The target is a DUF721 domain-containing protein: MKKIGHLLQNRKLTKKTPLDDKSLFYIFDRIIKEEYGNRGIENIKAEYLKGKKLFIKADNSNWANEIWLNRNNLIEKMNREIGSEEIDELSL

The starting binder is a nanobody, numbered sequentially along its chain: ELQLVESGGGLVQAGGSLTVSCAASGSGFSKYILGWSRQAPGKERELVAEIFVAGSTLYADTVKGRFTISRDNAKNTLYLQMNSLKPEDTAMYYCAAWRIHLSRGYYQYYWGQGTQVTVSG

Here is the predicted structure of the unmutated complex.
Amino acid sequence: MKKIGHLLQNRKLTKKTPLDDKSLFYIFDRIIKEEYGNRGIENIKAEYLKGKKLFIKADNSNWANEIWLNRNNLIEKMNREIGSEEIDELSL
Amino acid sequence: ELQLVESGGGLVQAGGSLTVSCAASGSGFSKYILGWSRQAPGKERELVAEIFVAGSTLYADTVKGRFTISRDNAKNTLYLQMNSLKPEDTAMYYCAAWRIHLSRGYYQYYWGQGTQVTVSG
Repeated sequence: MKKIGHLLQNRKLTKKTPLDDKSLFYIFDRIIKEEYGNRGIENIKAEYLKGKKLFIKADNSNWANEIWLNRNNLIEKMNREIGSEEIDELSL
Repeated sequence: ELQLVESGGGLVQAGGSLTVSCAASGSGFSKYILGWSRQAPGKERELVAEIFVAGSTLYADTVKGRFTISRDNAKNTLYLQMNSLKPEDTAMYYCAAWRIHLSRGYYQYYWGQGTQVTVSG
């Protein structure tokens, strides 16, 4: 019939903000520059986040293949900067 | 959960320098992305600088080259060294720590109460 259990605890509310993609895209760009230099920055861009996927645009199939081959290293480096395993896929 | 307390604000002449600090209590300080934001009267709060878990930094264009963000994980403290201060830097400076929750689509922030920096002249 009735609820069982205690009254609600007093909890400090955790402030929630909209997802701030600019910081994540900045960190991705830094990683790309470290890995591939200015040519990487010119040909590879982070586009948007959806779920735990970071969507990437590559200017041609050679760059798309390079990102695909190196994707796990790039994901690991991003998650190290984030501090947790938040990104699990780069999608082209 | 983190609690953040800023200190080190004050009055300084234009061209001068000041360091503000943010002491954290709680657990997991080293796993948070940290940052400084500021708010002048009548204006929106704006990002000043961020420092990521692995040490990469981000600066607003208006402070780039003048301000330096750093963290000391052993002391659970975040710093902002401010050089070549201008009257436009006058604001309440807020420390923030945040985590990303991509599967839930939000960031989780903890904020301090702020420390006032006033630049005269």

All structures and binding outcomes here are computed, with no measurements behind them.

The first design makes the replacements V53W and L58V. Binder V53 lies against target E81, I82 and G83, and binder L58 against target Y26. Taken on its own, this pair is predicted to disfavor binding strongly. No reliable pose emerges, possibly because tryptophan is too bulky for the valine site. The starting nanobody remains the incumbent, the best design so far and the basis for the next.

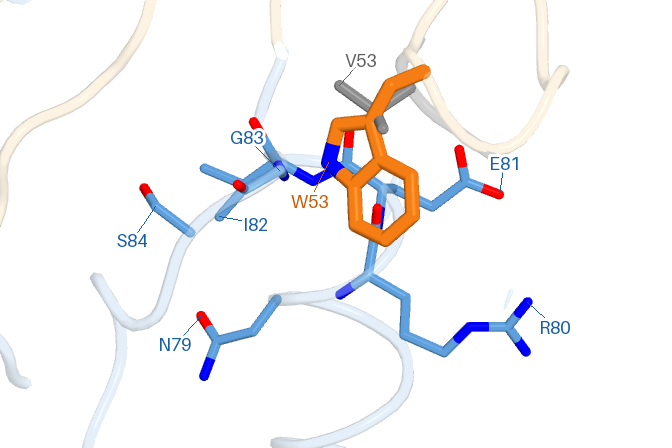
V53W is overlaid on the earlier pose near target E81, I82 and G83, with the old side chain gray, the new one orange and target residues blue. Here and below, any dashes link polar atoms that lie close in one sampled model; only those that persist from model to model count as bonds in the text.

Design 2 combines F52H, S56E and L102T. Binder F52 touches target S23, I27 and E81, binder S56 hydrogen-bonds to that glutamate, and binder L102 meets target L49, K52, E86 and I87. With these replacements, the complex is expected to form far less readily. The pose is uncertain, but lost hydrophobic surface and repulsion from target E81 are plausible causes.

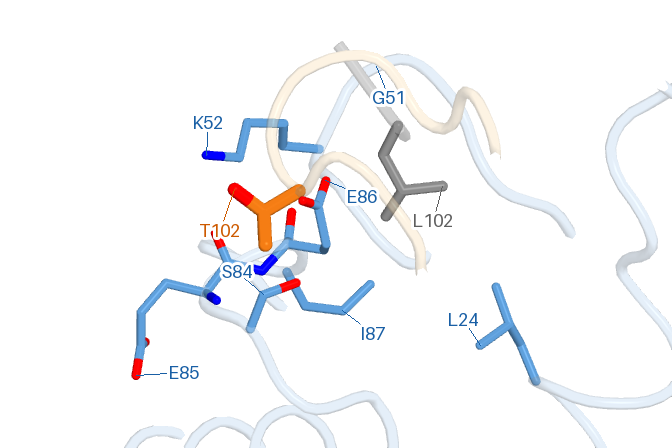
L102T is overlaid on the earlier pose near target K52, E86 and I87.

Design 3 pairs V53D, beside target E81 to G83, with I100Y, where isoleucine contacts target L24 and E86. If both are applied, predicted binding goes down sharply. The binder cannot be placed reliably; aspartate may repel target E81, and tyrosine may crowd its site.

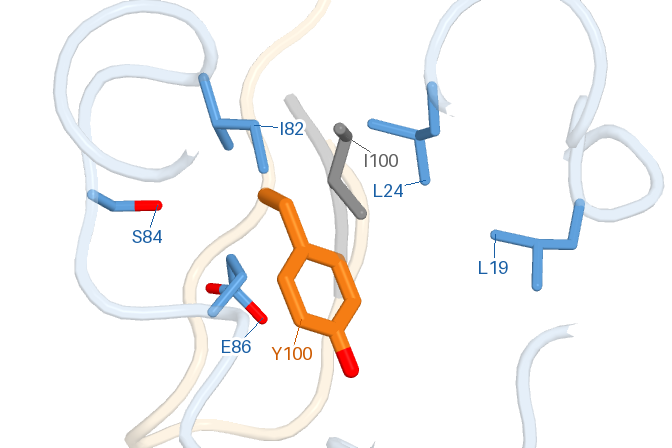
I100Y is overlaid on the earlier pose near target L24 and E86.

Design 4 introduces L58V, L102V and Y109R, whose original residues touch target Y26, the L49/E86 patch and T17, respectively. As a set, they appear binding-neutral in the prediction and are not retained. In a shifted pose, binder V58 meets target R30, binder V102 reaches target L19, and binder R109 pairs backbones with target K15. Contacts lost at target S23 and D20 may offset these gains.

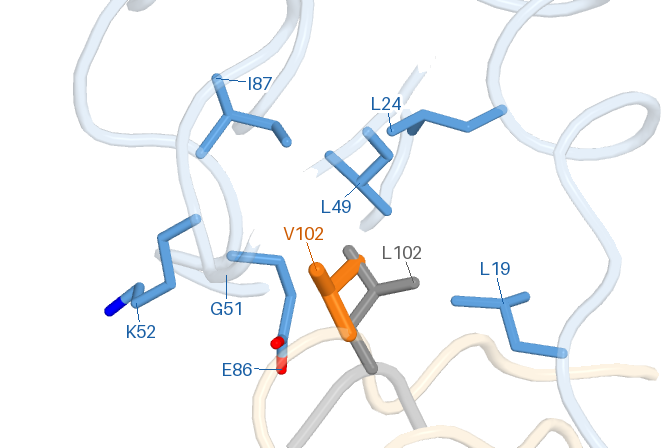
L102V is shown among target L19, L49, E86 and I87.

Design 5 carries G55D, S56D and L102F. Binder G55 grazes target E81, binder S56 hydrogen-bonds to it, and the leucine rests against target L49 and I87. The modelled complex forms much less readily. No dependable pose results, perhaps because two carboxylates flank a glutamate or the ring is too large.

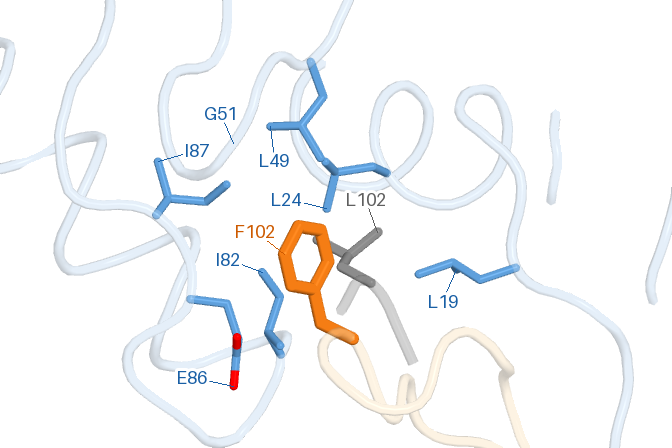
L102F is shown among target L24, L49 and I87.

Design 6 applies I100S, Y107V and Y109E. The isoleucine contacts target L24 and E86, and the tyrosines contact target D20 and T17, respectively. Predicted binding falls steeply. The new contacts are unresolved, though shrinking three side chains plausibly removes too much CDR3 packing.

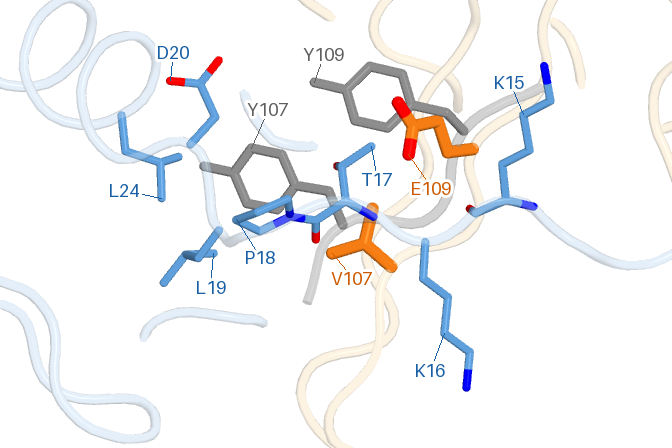
Y107V and Y109E are overlaid on the earlier pose along target K15 to D20.

Design 7 comprises F52H, L58T and H101D. The phenylalanine touches target S23, I27 and E81, the leucine touches target Y26, and the histidine skims target E86. Together, the replacements are predicted to disfavor binding strongly. No convincing pose is found, and the more polar side chains may cover the target helix poorly.

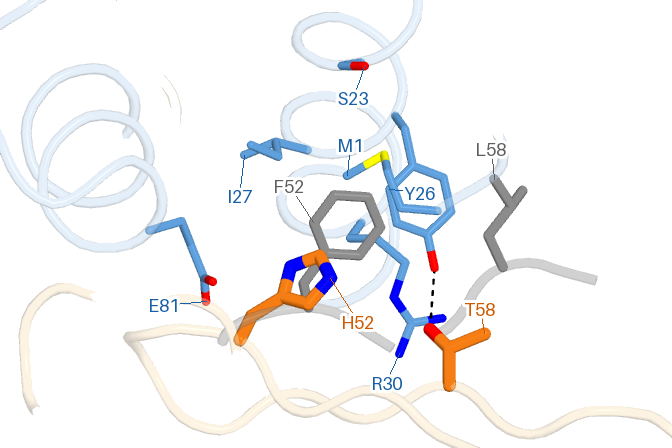
F52H and L58T are shown near target S23, Y26, I27 and E81.

Design 8 makes A54G and Y110S. Binder A54 contacts target R80 and E81, whereas binder Y110 has no consistent partner. The complex is expected to form about as readily, and the incumbent stays. The pose shifts, but binder G54 keeps the backbone hydrogen bond to target E81, suggesting that the methyl group is dispensable.

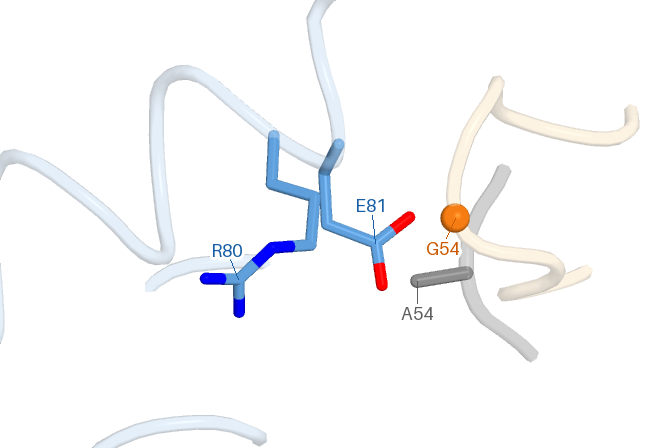
A54G is shown beside target R80 and E81.

Design 9 joins F52S, where the ring meets target S23, I27 and E81, to L102E, where leucine meets target L49, K52, E86 and I87. With both applied, computed binding drops markedly. The pose is undetermined; serine probably forfeits packing, while glutamate may suit neither the nonpolar patch nor target E86.

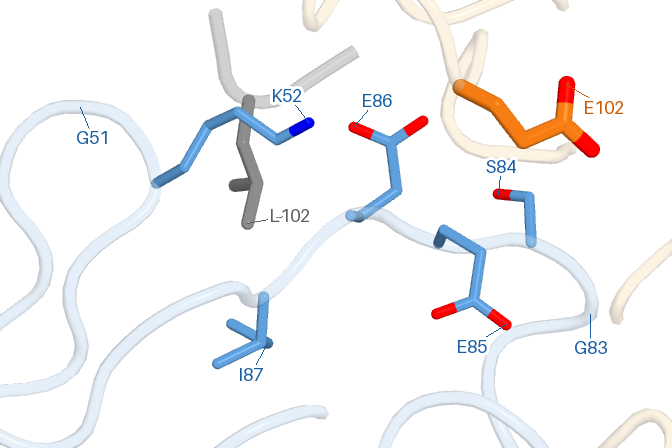
L102E is overlaid on the earlier pose near target K52, E86 and I87.

Design 10 contains W98T, L102H and Y109Q, replacing residues that touch target S23, the L49/E86 patch and T17, respectively. This combination appears strongly unfavorable to modelled binding. No reliable arrangement emerges, possibly because three hydrophobic or aromatic contacts become polar at once.

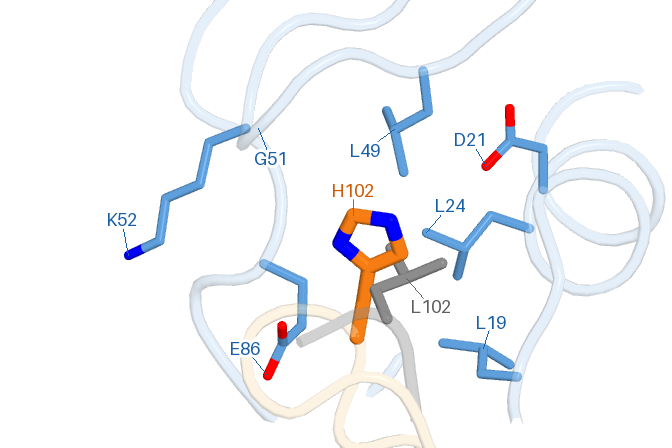
L102H is shown among target L24, L49 and E86.

Design 11 introduces L102V, Y107I and Q108E. The leucine occupies the target L49/E86 patch, the tyrosine lies on target D20, and the glutamine brushes target T14. The complex is predicted to form far more readily, and this design becomes the incumbent. In the shifted pose, binder V102 contacts target L19, L24, K52 and E86, while binder I107 touches target L19 and pairs backbones with target T17. Binder E50 and F52 move from target S23 to Y26, and binder E108 only grazes target K15. Branched aliphatic packing around target L19 may explain the gain, although no replacement is isolated and L102V also occurs in the neutral design 4.

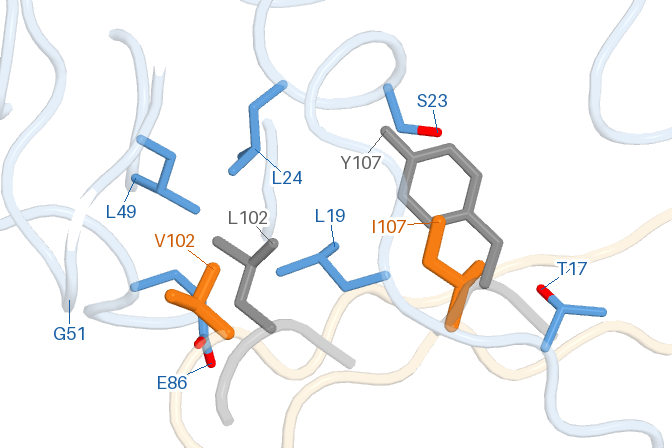
L102V and Y107I are shown with target T17, L19, L24 and E86.

Design 12 adds W98M and Y106Q to this incumbent, in which the tryptophan spans target S23, Y26 and I27 and the tyrosine rests on target K16. Predicted binding goes down. Binder M98 contacts target L7 and L8 instead, and binder Q106 scarcely reaches target K16 to L19. The flexible side chains probably substitute poorly for broad aromatic surfaces.

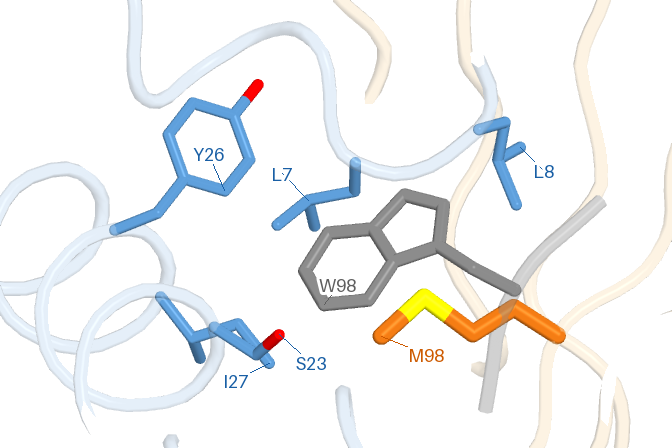
W98M is shown with target L7, L8, S23, Y26 and I27.

Design 13 makes V53N, S56K and Y110H. The valine sits against target E81 to G83, the serine hydrogen-bonds to target E81, and the tyrosine now touches target T14. Taken together, these are predicted to disfavor binding heavily. The pose is unresolved, but as in designs 1 and 3, losing the compact nonpolar valine may contribute.

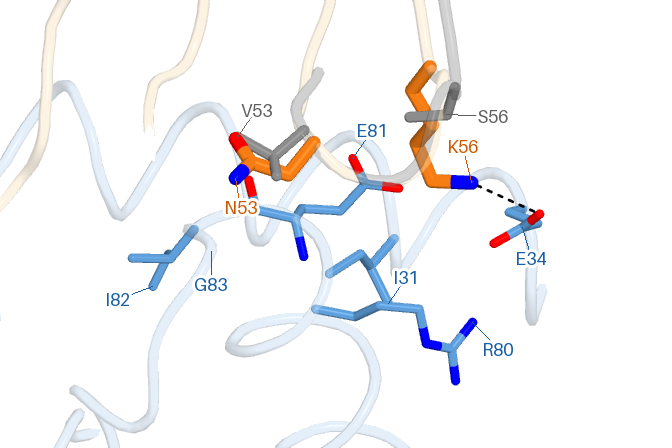
V53N and S56K are shown near target E34, E81 and I82.

Design 14 combines G55L, E108D and Y109D. The glycine and glutamate lightly touch target E81 and K15, respectively, and the tyrosine pairs backbones with target K15. The complex is expected to form much less readily. Yet the backbone bond persists and binder D108 gains a salt bridge to target K16, so the contacts do not explain the result.

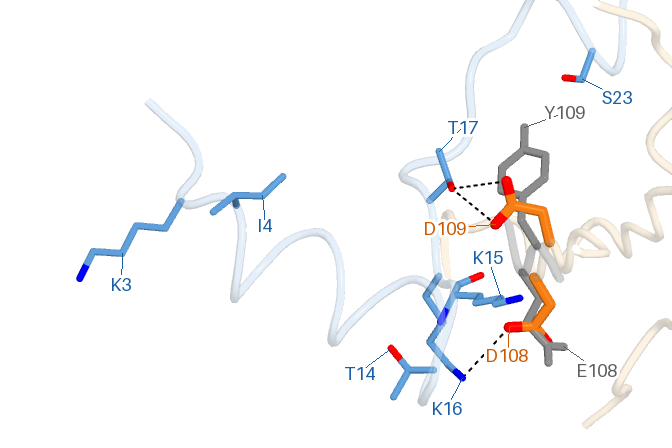
E108D and Y109D are shown along target T14 to T17.

Design 15 applies W98R, I100R and Y106S, at residues that contact target S23/Y26/I27, L24 and K16, respectively. Computed binding goes down substantially. No trustworthy pose remains, plausibly because two charged side chains now face a largely nonpolar helix surface.

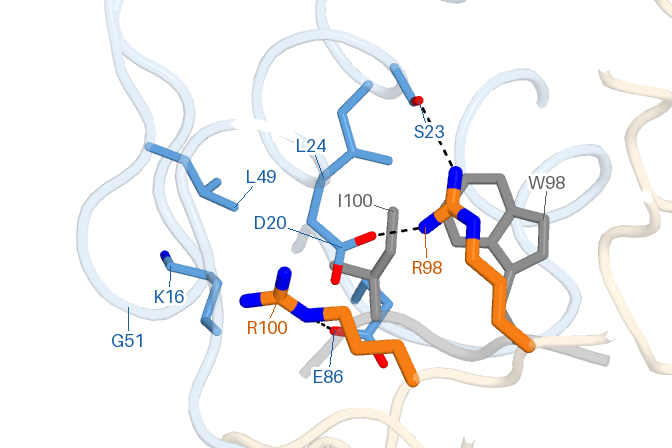
W98R and I100R are shown near target D20, S23 and L24.

Design 16 pairs I100V, where isoleucine touches target L24, with Y109R, where tyrosine shares a backbone hydrogen bond with target K15. On its own, this pair is predicted to favor binding, and it is carried forward. Both contacts persist. Binder G55 and S56 gain backbone hydrogen bonds to target E81, while the serine side-chain bond is lost and binder F52 leaves target I27. The smaller valine may let the loops settle differently, but the two contributions cannot be separated.

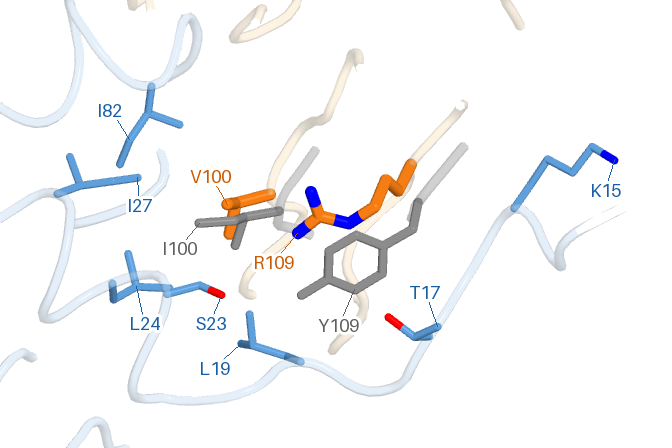
I100V and Y109R are shown with target K15, T17 and L24.

Design 17 introduces F52N and I107N. The phenylalanine contacts target Y26, R30 and E81, and the isoleucine contacts target T17 and L19. The modelled complex forms less readily. Binder N52 and N107 hydrogen-bond to target E81 and S23, respectively, but binder V53 loses its backbone pairing with target E81 and its packing against target I82 and G83. The new polar bonds apparently fail to repay the lost packing.

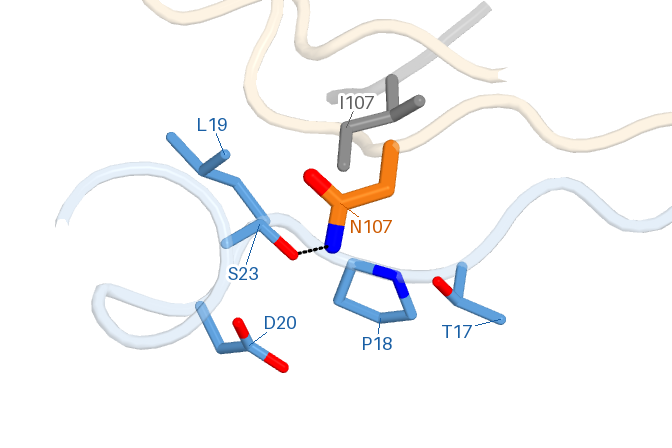
I107N is shown beside target T17, L19 and S23.

The best design overall is design 16, carrying I100V, L102V, Y107I, Q108E and Y109R. It is predicted to bind far better than the starting nanobody, with moderate confidence in the interface.

Its sequence is: ELQLVESGGGLVQAGGSLTVSCAASGSGFSKYILGWSRQAPGKERELVAEIFVAGSTLYADTVKGRFTISRDNAKNTLYLQMNSLKPEDTAMYYCAAWRVHVSRGYIERYWGQGTQVTVSG

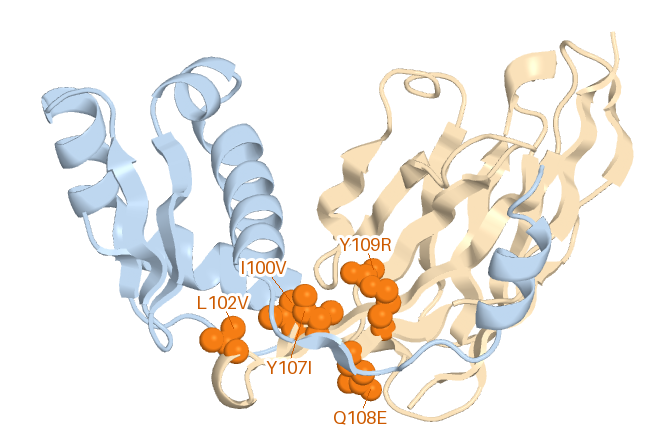
The final complex shows the target in pale blue and the binder in pale orange, with side chains that differ from the start as orange spheres.

Against this target, the predictions favor compact aliphatic side chains at binder positions 100, 102 and 107, covering target L19 and L24, and valine at binder 53 against target E81 to G83. They favor aromatic residues at binder 52 and 98 around target Y26, and possibly at binder 106 against target K16. Backbone hydrogen bonds complete the interface, linking binder 53 to 56 with target E81, and binder 105, 107 and 109 with target L19, T17 and K15. Arginine is accommodated at binder 109. The predictions disfavor designs that put acidic residues near target E81 or at binder 109, polar or aromatic residues at binder 53, 100 or 102, or nonaromatic residues at binder 52 or 98. Because every design changes several residues, these preferences are inferred from combinations.